# Tuning a nanobody against cytochrome c oxidase assembly factor 6 homolog

Target, cytochrome c oxidase assembly factor 6 homolog from Neoptera: MAVPDKERRQKCWDARDAYWKCLDDGSGERDQREDACKQLKQLLSDSCPPVWVKHFDRRYDYLKYKEKIEKHGYEQPHGVNSQM

Starting binder, a nanobody (VHH) of 115 residues: QVQLQESGGGLVQAGGSLRLSCAASGSDVSKYTVTWYRQAPGKQREWVATMLSSGTTMYASSVEGRFTLSRDNAKNTVYLQMNSLKPEDTAVYYCNLLEKGRNYWGQGTQVTVSS

Predicted starting complex, target first:
């Protein structure tokens, strides 16, 4: 019986974090950074279910957007967030 | 607090070998994803190789087949064995430890490959 493997999930999460860090640490446009980090993207794809990989890509973009908003909207009126 | 120290850099002729060390203190290195980066003068920092906490490794295309990561948990150290070195490998090499969004950097160790 295949039980969800904690080690496989941890490997997947570690691969995600390594890829995200490579993207964060790179210079240039997103496409250039993705190319520079493509081997780590491959590791992520090898370590995680495909559906999770798509989720992580969207999550990365969301977290970068949220981080930007929090820096600019420390005391932001409620209406600003509802317009986004 | 986690601290780390790179060592093992130096001057070597093309075709030679060096072994870099990333020694950690304050926590077990096996908990971390360990990554080597390098930065040559006037260039942007370049990813070189990563070992996940599981021990799985991945290498940049430019070094695959020549560089090998290994881990010695008793010495709390990750090694980067660099063989068949080329002048293009000349850079300061940095070790990074990553866990749950927290990361730690060393000061770097210089590798110089003469032709």
């Amino acid at each position: 019986m295949a039980v969800p493997d904690k080690e496989r999930r941890q490997k997947c999460w570690d691969a995600r974090d390594a890829y995200w860090k490579c993207l964060d640490d790179g210079s240039g446009e997103r496409d250039q950074r993705e190319d520079a980090c493509k081997q780590l993207k491959q590791l992520l794809s090898d370590s995680c279910p495909p559906v999770w990989v798509k989720h992580f890509d969207r999550r990365y973009d969301y977290l970068k957007y949220k981080e930007k908003i929090e820096k600019h909207g420390y005391e932001q009126p409620h209406g600003v967030n509802s317009q986004m | 607090q986690v601290q780390l120290q790179e060592s093992g850099g130096g001057l070597v002729q093309a075709g030679g070998s060096l072994r870099l060390s990333c020694a950690a203190s304050g926590s077990d290195v096996s908990k971390y994803t360990v990554t080597w980066y390098r930065q040559a003068p006037g260039k942007q920092r370049e990813w070189v190789a990563t070992m996940l906490s599981s021990g799985t490794t991945m290498y940049a295309s430019s070094v695959e087949g020549r560089f090998t990561l290994s881990r010695d948990n008793a010495k709390n150290t990750v090694y980067l064995q660099m063989n068949s070195l080329k002048p293009e490998d000349t850079a300061v090499y940095y070790c990074n430890l990553l866990e749950k969004g927290r990361n730690y950097w060393g000061q770097g160790t210089q590798v110089t490959v003469s032709s």

The site is mostly helical. It combines the target's charged K11, D14, D17, K21 and D25 with nonpolar A15, A18, L40 and L43 and polar S27 and Q39. The starting nanobody meets it with CDR2, CDR3 and framework residues such as Y37 and W47. Numbering runs sequentially along each chain and follows no antibody scheme.

Every structure and outcome here reflects a computed view of the interface, not a laboratory measurement. Each design is built from and compared with the best one so far, called the reference.

## 1. T50Q

How does T50Q affect the binder compared with the starting reference?

It probably underperforms the reference by a wide margin. The binder's T50, in CDR2, rests against target L40, while the glutamine design has no reliably predicted binding arrangement. A longer polar side chain may be costly to bury beside a leucine, which offers its amide no hydrogen-bond partner. T50 stays.

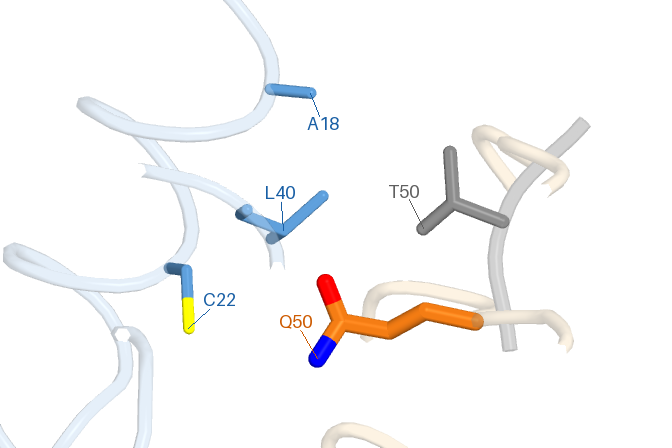
T50Q is shown with the old side chain in gray, the new one in orange, and target A18, C22 and L40 in blue. In every panel, a dashed line is a polar contact in that particular model; the description keeps to bonds found in a majority of the models.

## 2. T33Q

Does T33Q make the binder stick better to the target?

No, it is predicted to make binding far worse. The binder's T33, in CDR1, only grazes target D14 and A18, yet with glutamine the nanobody cannot be placed with confidence. Such light contacts do not explain so large a loss, though the longer side chain may lack room. The replacement is dropped.

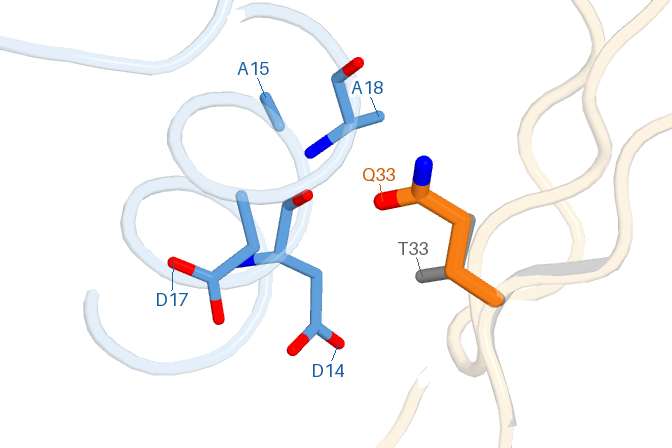
T33Q is laid onto the earlier design's pose, beside target D14, A15, D17 and A18.

## 3. K31R

Would the K31R design be preferred over the reference for engaging the target?

Yes, it is predicted to bind better. Neither lysine nor arginine at this CDR1 position keeps a steady contact with the target, and both carry a positive charge. Elsewhere, the salt bridge from binder R45 to target D25 disappears. The contacts do not explain the gain. K31R is carried forward in the new reference.

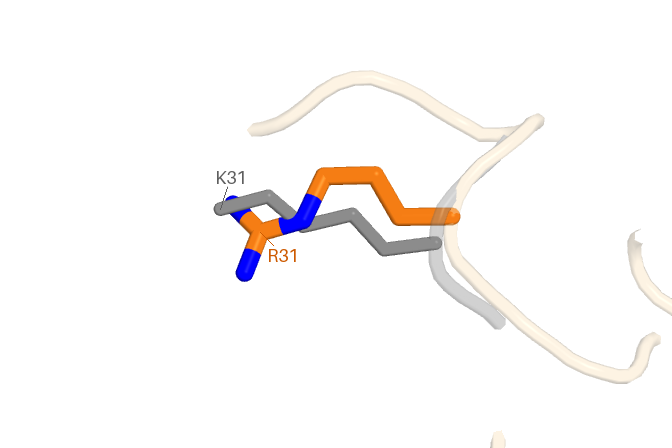
K31R is shown with no target residue close enough to be drawn.

## 4. L52Y

Does L52Y give a better binder, a worse one or an equivalent one?

A much worse binder is predicted. The binder's L52, in CDR2, nestles against target D14, A15 and L43, and tyrosine leaves no dependable model of the complex. Its larger, rigid ring and polar hydroxyl probably fit poorly in a space that suits leucine. L52 is retained.

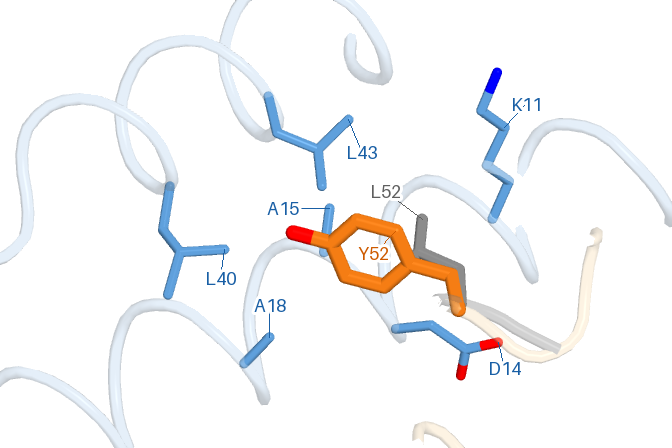
L52Y is laid onto the earlier design's pose, among target K11, D14, A15, A18, L40 and L43.

## 5. T56R

Can T56R be regarded as beneficial for engaging the target?

No, it is predicted to be strongly detrimental. The binder's T56, in CDR2, hydrogen-bonds to target K11 and lies against it. With arginine, the binding arrangement becomes uncertain. The replacement removes a small hydroxyl partner and brings a long, positive side chain near a positive lysine, so repulsion and crowding are both plausible. T56 stays.

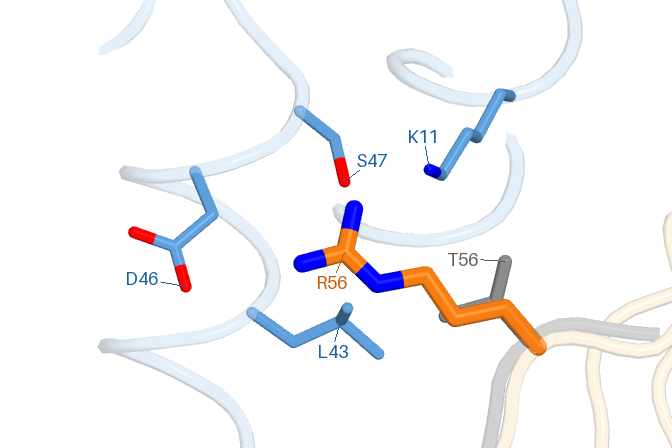
T56R is laid onto the earlier design's pose, near target K11, L43, D46 and S47.

## 6. T50W

How does the T50W design compare with the reference?

It probably falls far short of the reference. Threonine at this CDR2 position touches target L40, whereas tryptophan yields no trustworthy placement of the binder. Tryptophan offers plenty of nonpolar surface, so this result, taken with T50Q, suggests that size and shape matter here as well as polarity. The reference is unchanged.

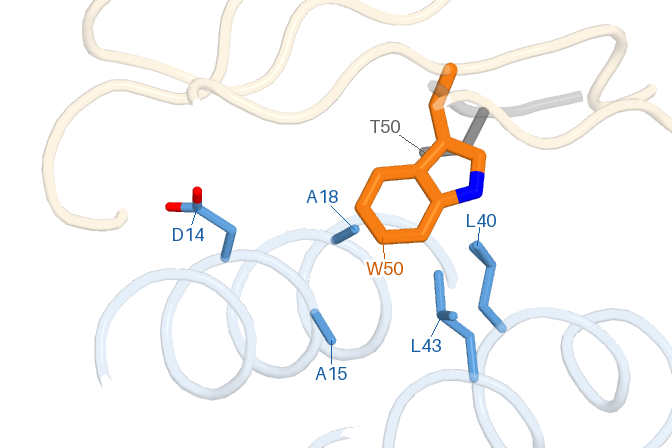
T50W is shown with target D14, A15, A18, L40 and L43.

## 7. T50L, K100G and N103Q

Do T50L, K100G and N103Q together make the binder hold the target more tightly?

Yes, they are predicted to improve binding. In CDR2, binder L50 keeps the contact that threonine makes with target L40, now pairing leucine with leucine. In CDR3, K100 has no steady target contact, but G100 forms a backbone hydrogen bond to target D17. Binder Q103 lies against target K21, as asparagine does, and adds a hydrogen bond to it.

Elsewhere, binder Y37 gains a hydrogen bond to target K21, and the backbones of binder Y59 and S61 bond to target Q39. Packing is lost between binder Q44, W47 and M58 and target S27, C22 and Q39, respectively. A better nonpolar fit, a more flexible loop and glutamine's longer reach could each help, but none can be credited alone. All three replacements enter the reference.

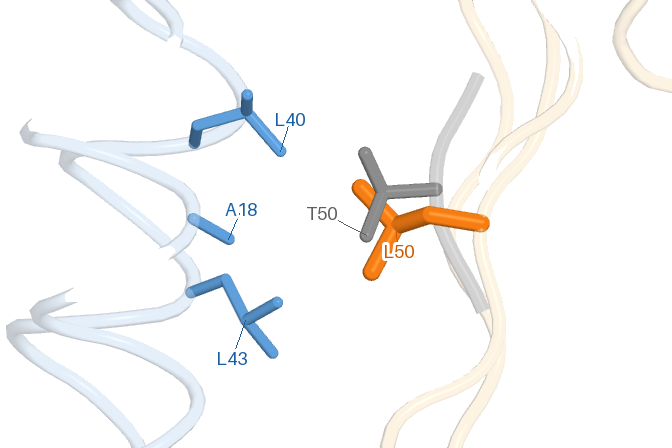
T50L is shown with target A18, L40 and L43.

## 8. N96W

Would the N96W design be preferred over the reference?

No, the reference is expected to bind far better. In the reference, the binder's CDR3 residue N96 only brushes target K21. Tryptophan could in principle cover more of that lysine, but no convincing complex emerges. A light contact need not mean spare room, and the large ring may crowd its neighbors. N96 stays.

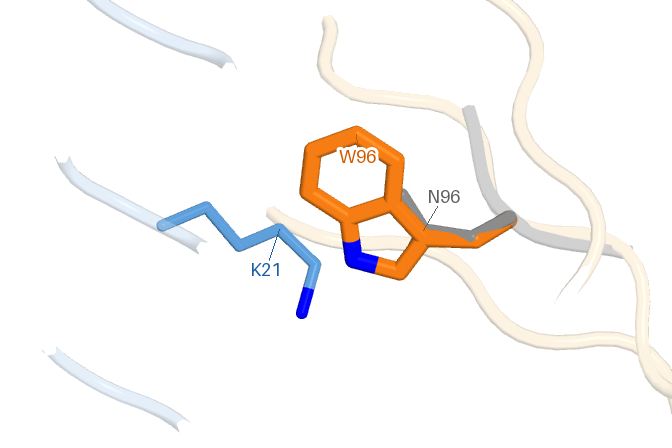
N96W is laid onto the earlier design's pose, next to target K21.

## 9. L98Q

Is the L98Q binder better, worse or equivalent?

It is computed to be far worse. The binder's L98, in CDR3, lies against target D17 and K21, and the glutamine design has no well-defined position on the target. Charged neighbors might seem to invite a polar residue, but their side chains also contain carbon segments, especially long in lysine. Leucine probably covers these better, and it is kept.

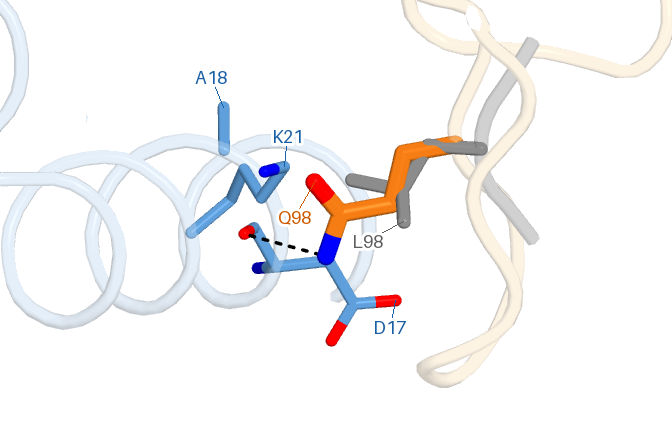
L98Q is shown with target D17, A18 and K21.

## 10. L50P, T56S and G100H

Can L50P, T56S and G100H together be considered beneficial?

No, the prediction is that they are highly detrimental. In the reference, the binder's CDR2 residues L50 and T56 press against target L40 and K11, respectively, and the backbone of its CDR3 residue G100 bonds to target D17. The new design cannot be positioned reliably.

Proline may distort the backbone, serine gives up a methyl group, and histidine adds bulk while restricting the loop. Their effects cannot be separated, and none is carried forward.

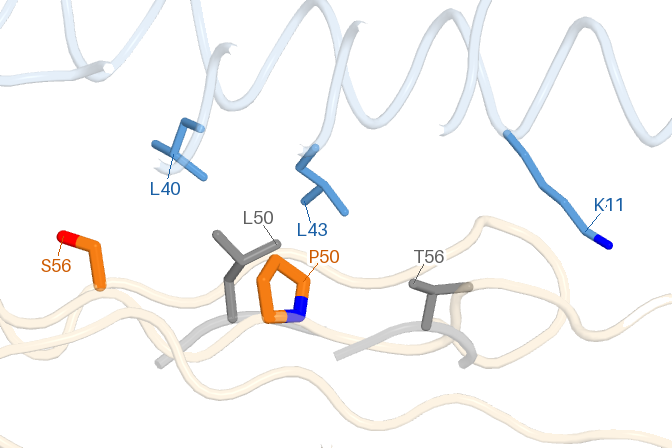
L50P and T56S are shown with target K11, L40 and L43.

## 11. M58A

What does M58A do to the binder relative to the reference?

The design probably outperforms the reference. The binder's M58, in CDR2, leans on target L43, while alanine only skims L40 and L43. Binder S54 gains contact with target K11, and the backbone hydrogen bonds from binder Y59 and S61 to target Q39 are lost. Trimming the methionine may let CDR2 settle more comfortably, although the contacts alone do not establish this. M58A joins the reference.

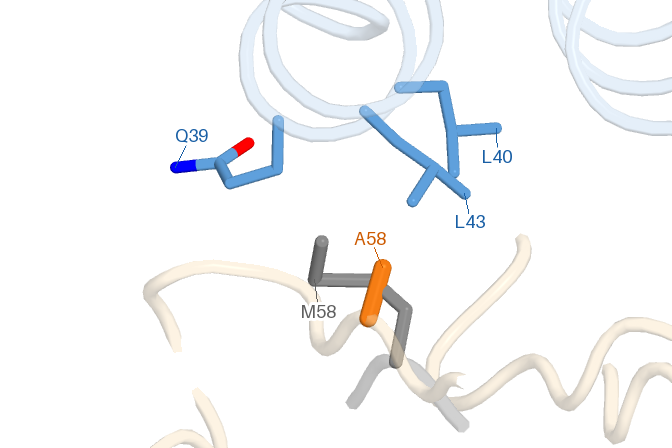
M58A is shown with target Q39, L40 and L43.

## 12. G100T

Does G100T help the binder stick to the target?

No, predicted binding stays roughly where it is. In the current reference, the binder's CDR3 residue G100 makes only a glancing contact with target D17. Threonine forms a hydrogen bond to that aspartate, but binder Q103 loses its packing against target K21. The gain and loss may offset each other. G100 remains.

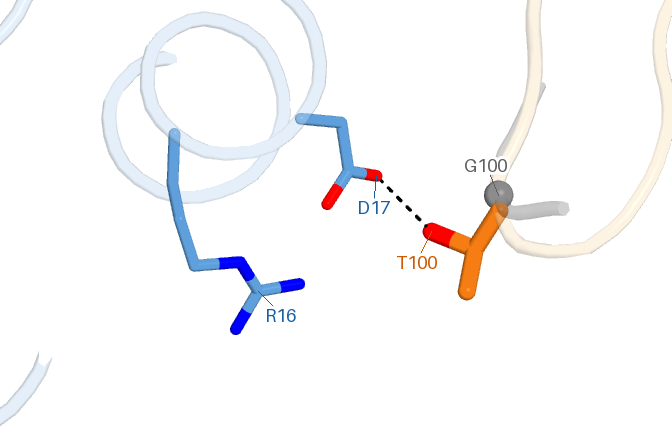
G100T is shown with target R16 and D17.

## 13. G100N

Would G100N be favored over the reference for engaging the target?

No, neither is predicted to bind better. Asparagine, like glycine, only grazes target D17. Together with G100T, this suggests that the binder's CDR3 can accept a small polar side chain here and does not depend on glycine's flexibility. The reference keeps G100.

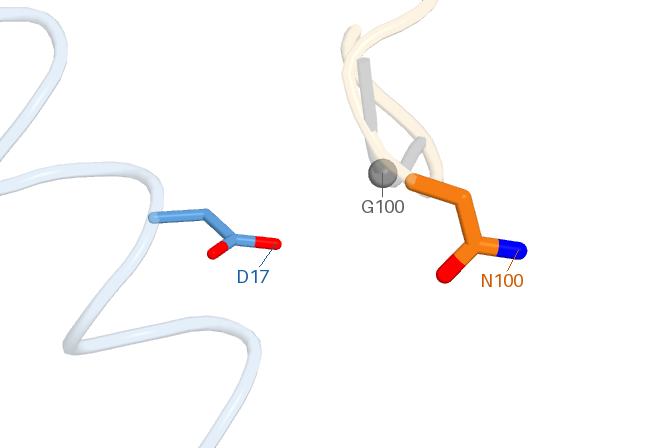
G100N is shown with target D17.

## 14. L52M, A58G and Y59D

Do L52M, A58G and Y59D give a better, worse or equivalent binder?

A worse binder is expected. All three lie in the binder's CDR2. M52 keeps leucine's contacts with target K11, D14, A15 and L43. G58 loses alanine's faint contact with target L40 and L43, while D59, like tyrosine, just reaches target Q39.

Methionine and glycine may make the region too flexible, and aspartate adds a charge with no evident partner, but no single cause is isolated. The design is set aside.

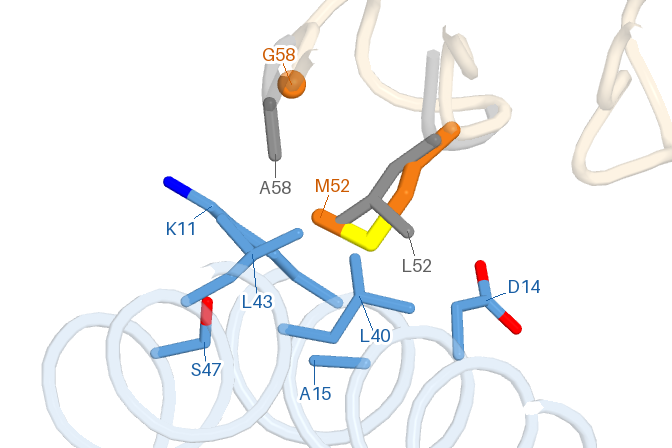
L52M and A58G are shown with target K11, D14, A15, L40, L43 and S47.

## 15. Y59T

How does Y59T fare against the reference?

It probably matches the reference. Tyrosine and threonine at this CDR2 position both make only marginal contact with target Q39. The aromatic ring therefore seems to contribute little to the interface. Y59 stays.

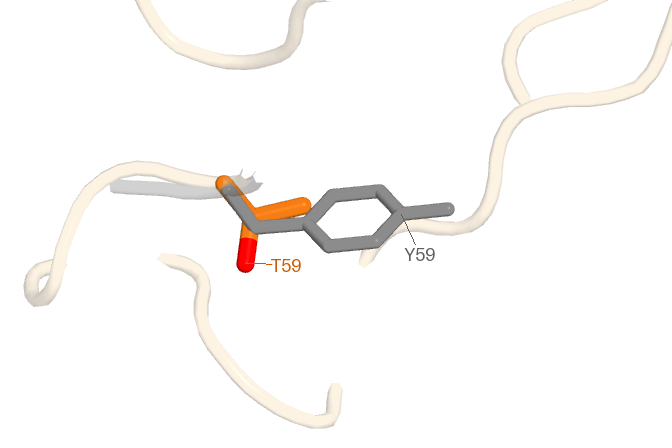
Y59T is shown with no target residue near enough to be drawn.

## 16. Y59L

Can Y59L be counted as beneficial for engaging the target?

No, it is predicted to be inconsequential. Leucine also only brushes target Q39. Aromatic, small polar and aliphatic side chains fare alike at binder position 59, probably because the side chain lies outside the main contact surface. The replacement is not kept.

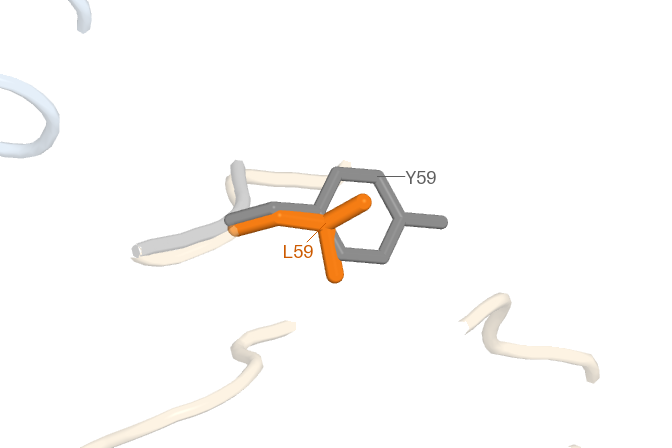
Y59L is shown with no target residue within drawing range.

## What this target wants from a binder

The best design overall carries K31R, T50L, M58A, K100G and N103Q. It is predicted to bind far better than the starting nanobody, and its interface is modelled with confidence.

Its sequence is: QVQLQESGGGLVQAGGSLRLSCAASGSDVSRYTVTWYRQAPGKQREWVALMLSSGTTAYASSVEGRFTLSRDNAKNTVYLQMNSLKPEDTAVYYCNLLEGGRQYWGQGTQVTVSS

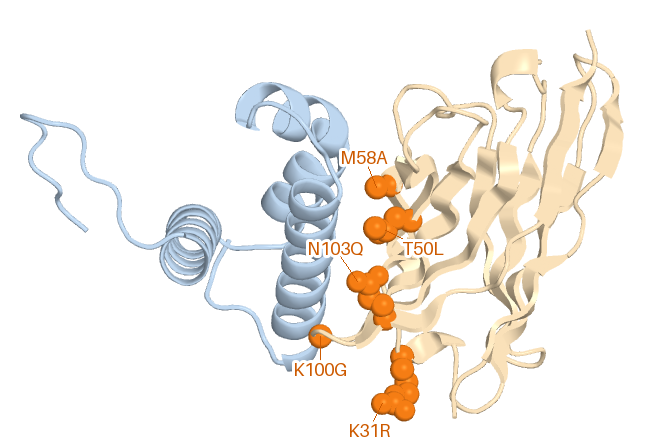
The whole final complex is shown with the target in pale blue, the binder in pale orange, and side chains that differ from the start as orange spheres.

The predictions favor medium-sized nonpolar side chains at the core of the interface. Binder L50 meets target L40, binder L52 sits among target K11, D14, A15 and L43, and binder L98 lies along target D17 and K21. Nearby, at binder position 58, alanine is preferred to methionine.

Around this core, they favor neutral hydrogen-bonding partners for the target's charges: binder T56 for K11, S53 for D14, Q103 for K21, and Y37 for K21 and D25. The binder's framework also contributes through Q44, which bonds to target S27, and W47, which bonds to the backbone of target A36 and rests on Q39 and L40. The roles of S53 and these framework residues come from the modelled contacts alone, since no design replaces them.

Arginine is favored over lysine at binder position 31, for reasons the contacts leave open. Position 59 tolerates tyrosine, threonine or leucine, and position 100 tolerates glycine, threonine or asparagine.

The predictions argue against large aromatic rings at binder positions 50, 52 and 96, glutamine at 33, 50 and 98, and arginine at 56 beside target K11. They also disfavor L50P with T56S and G100H, and L52M with A58G and Y59D, though only as combinations.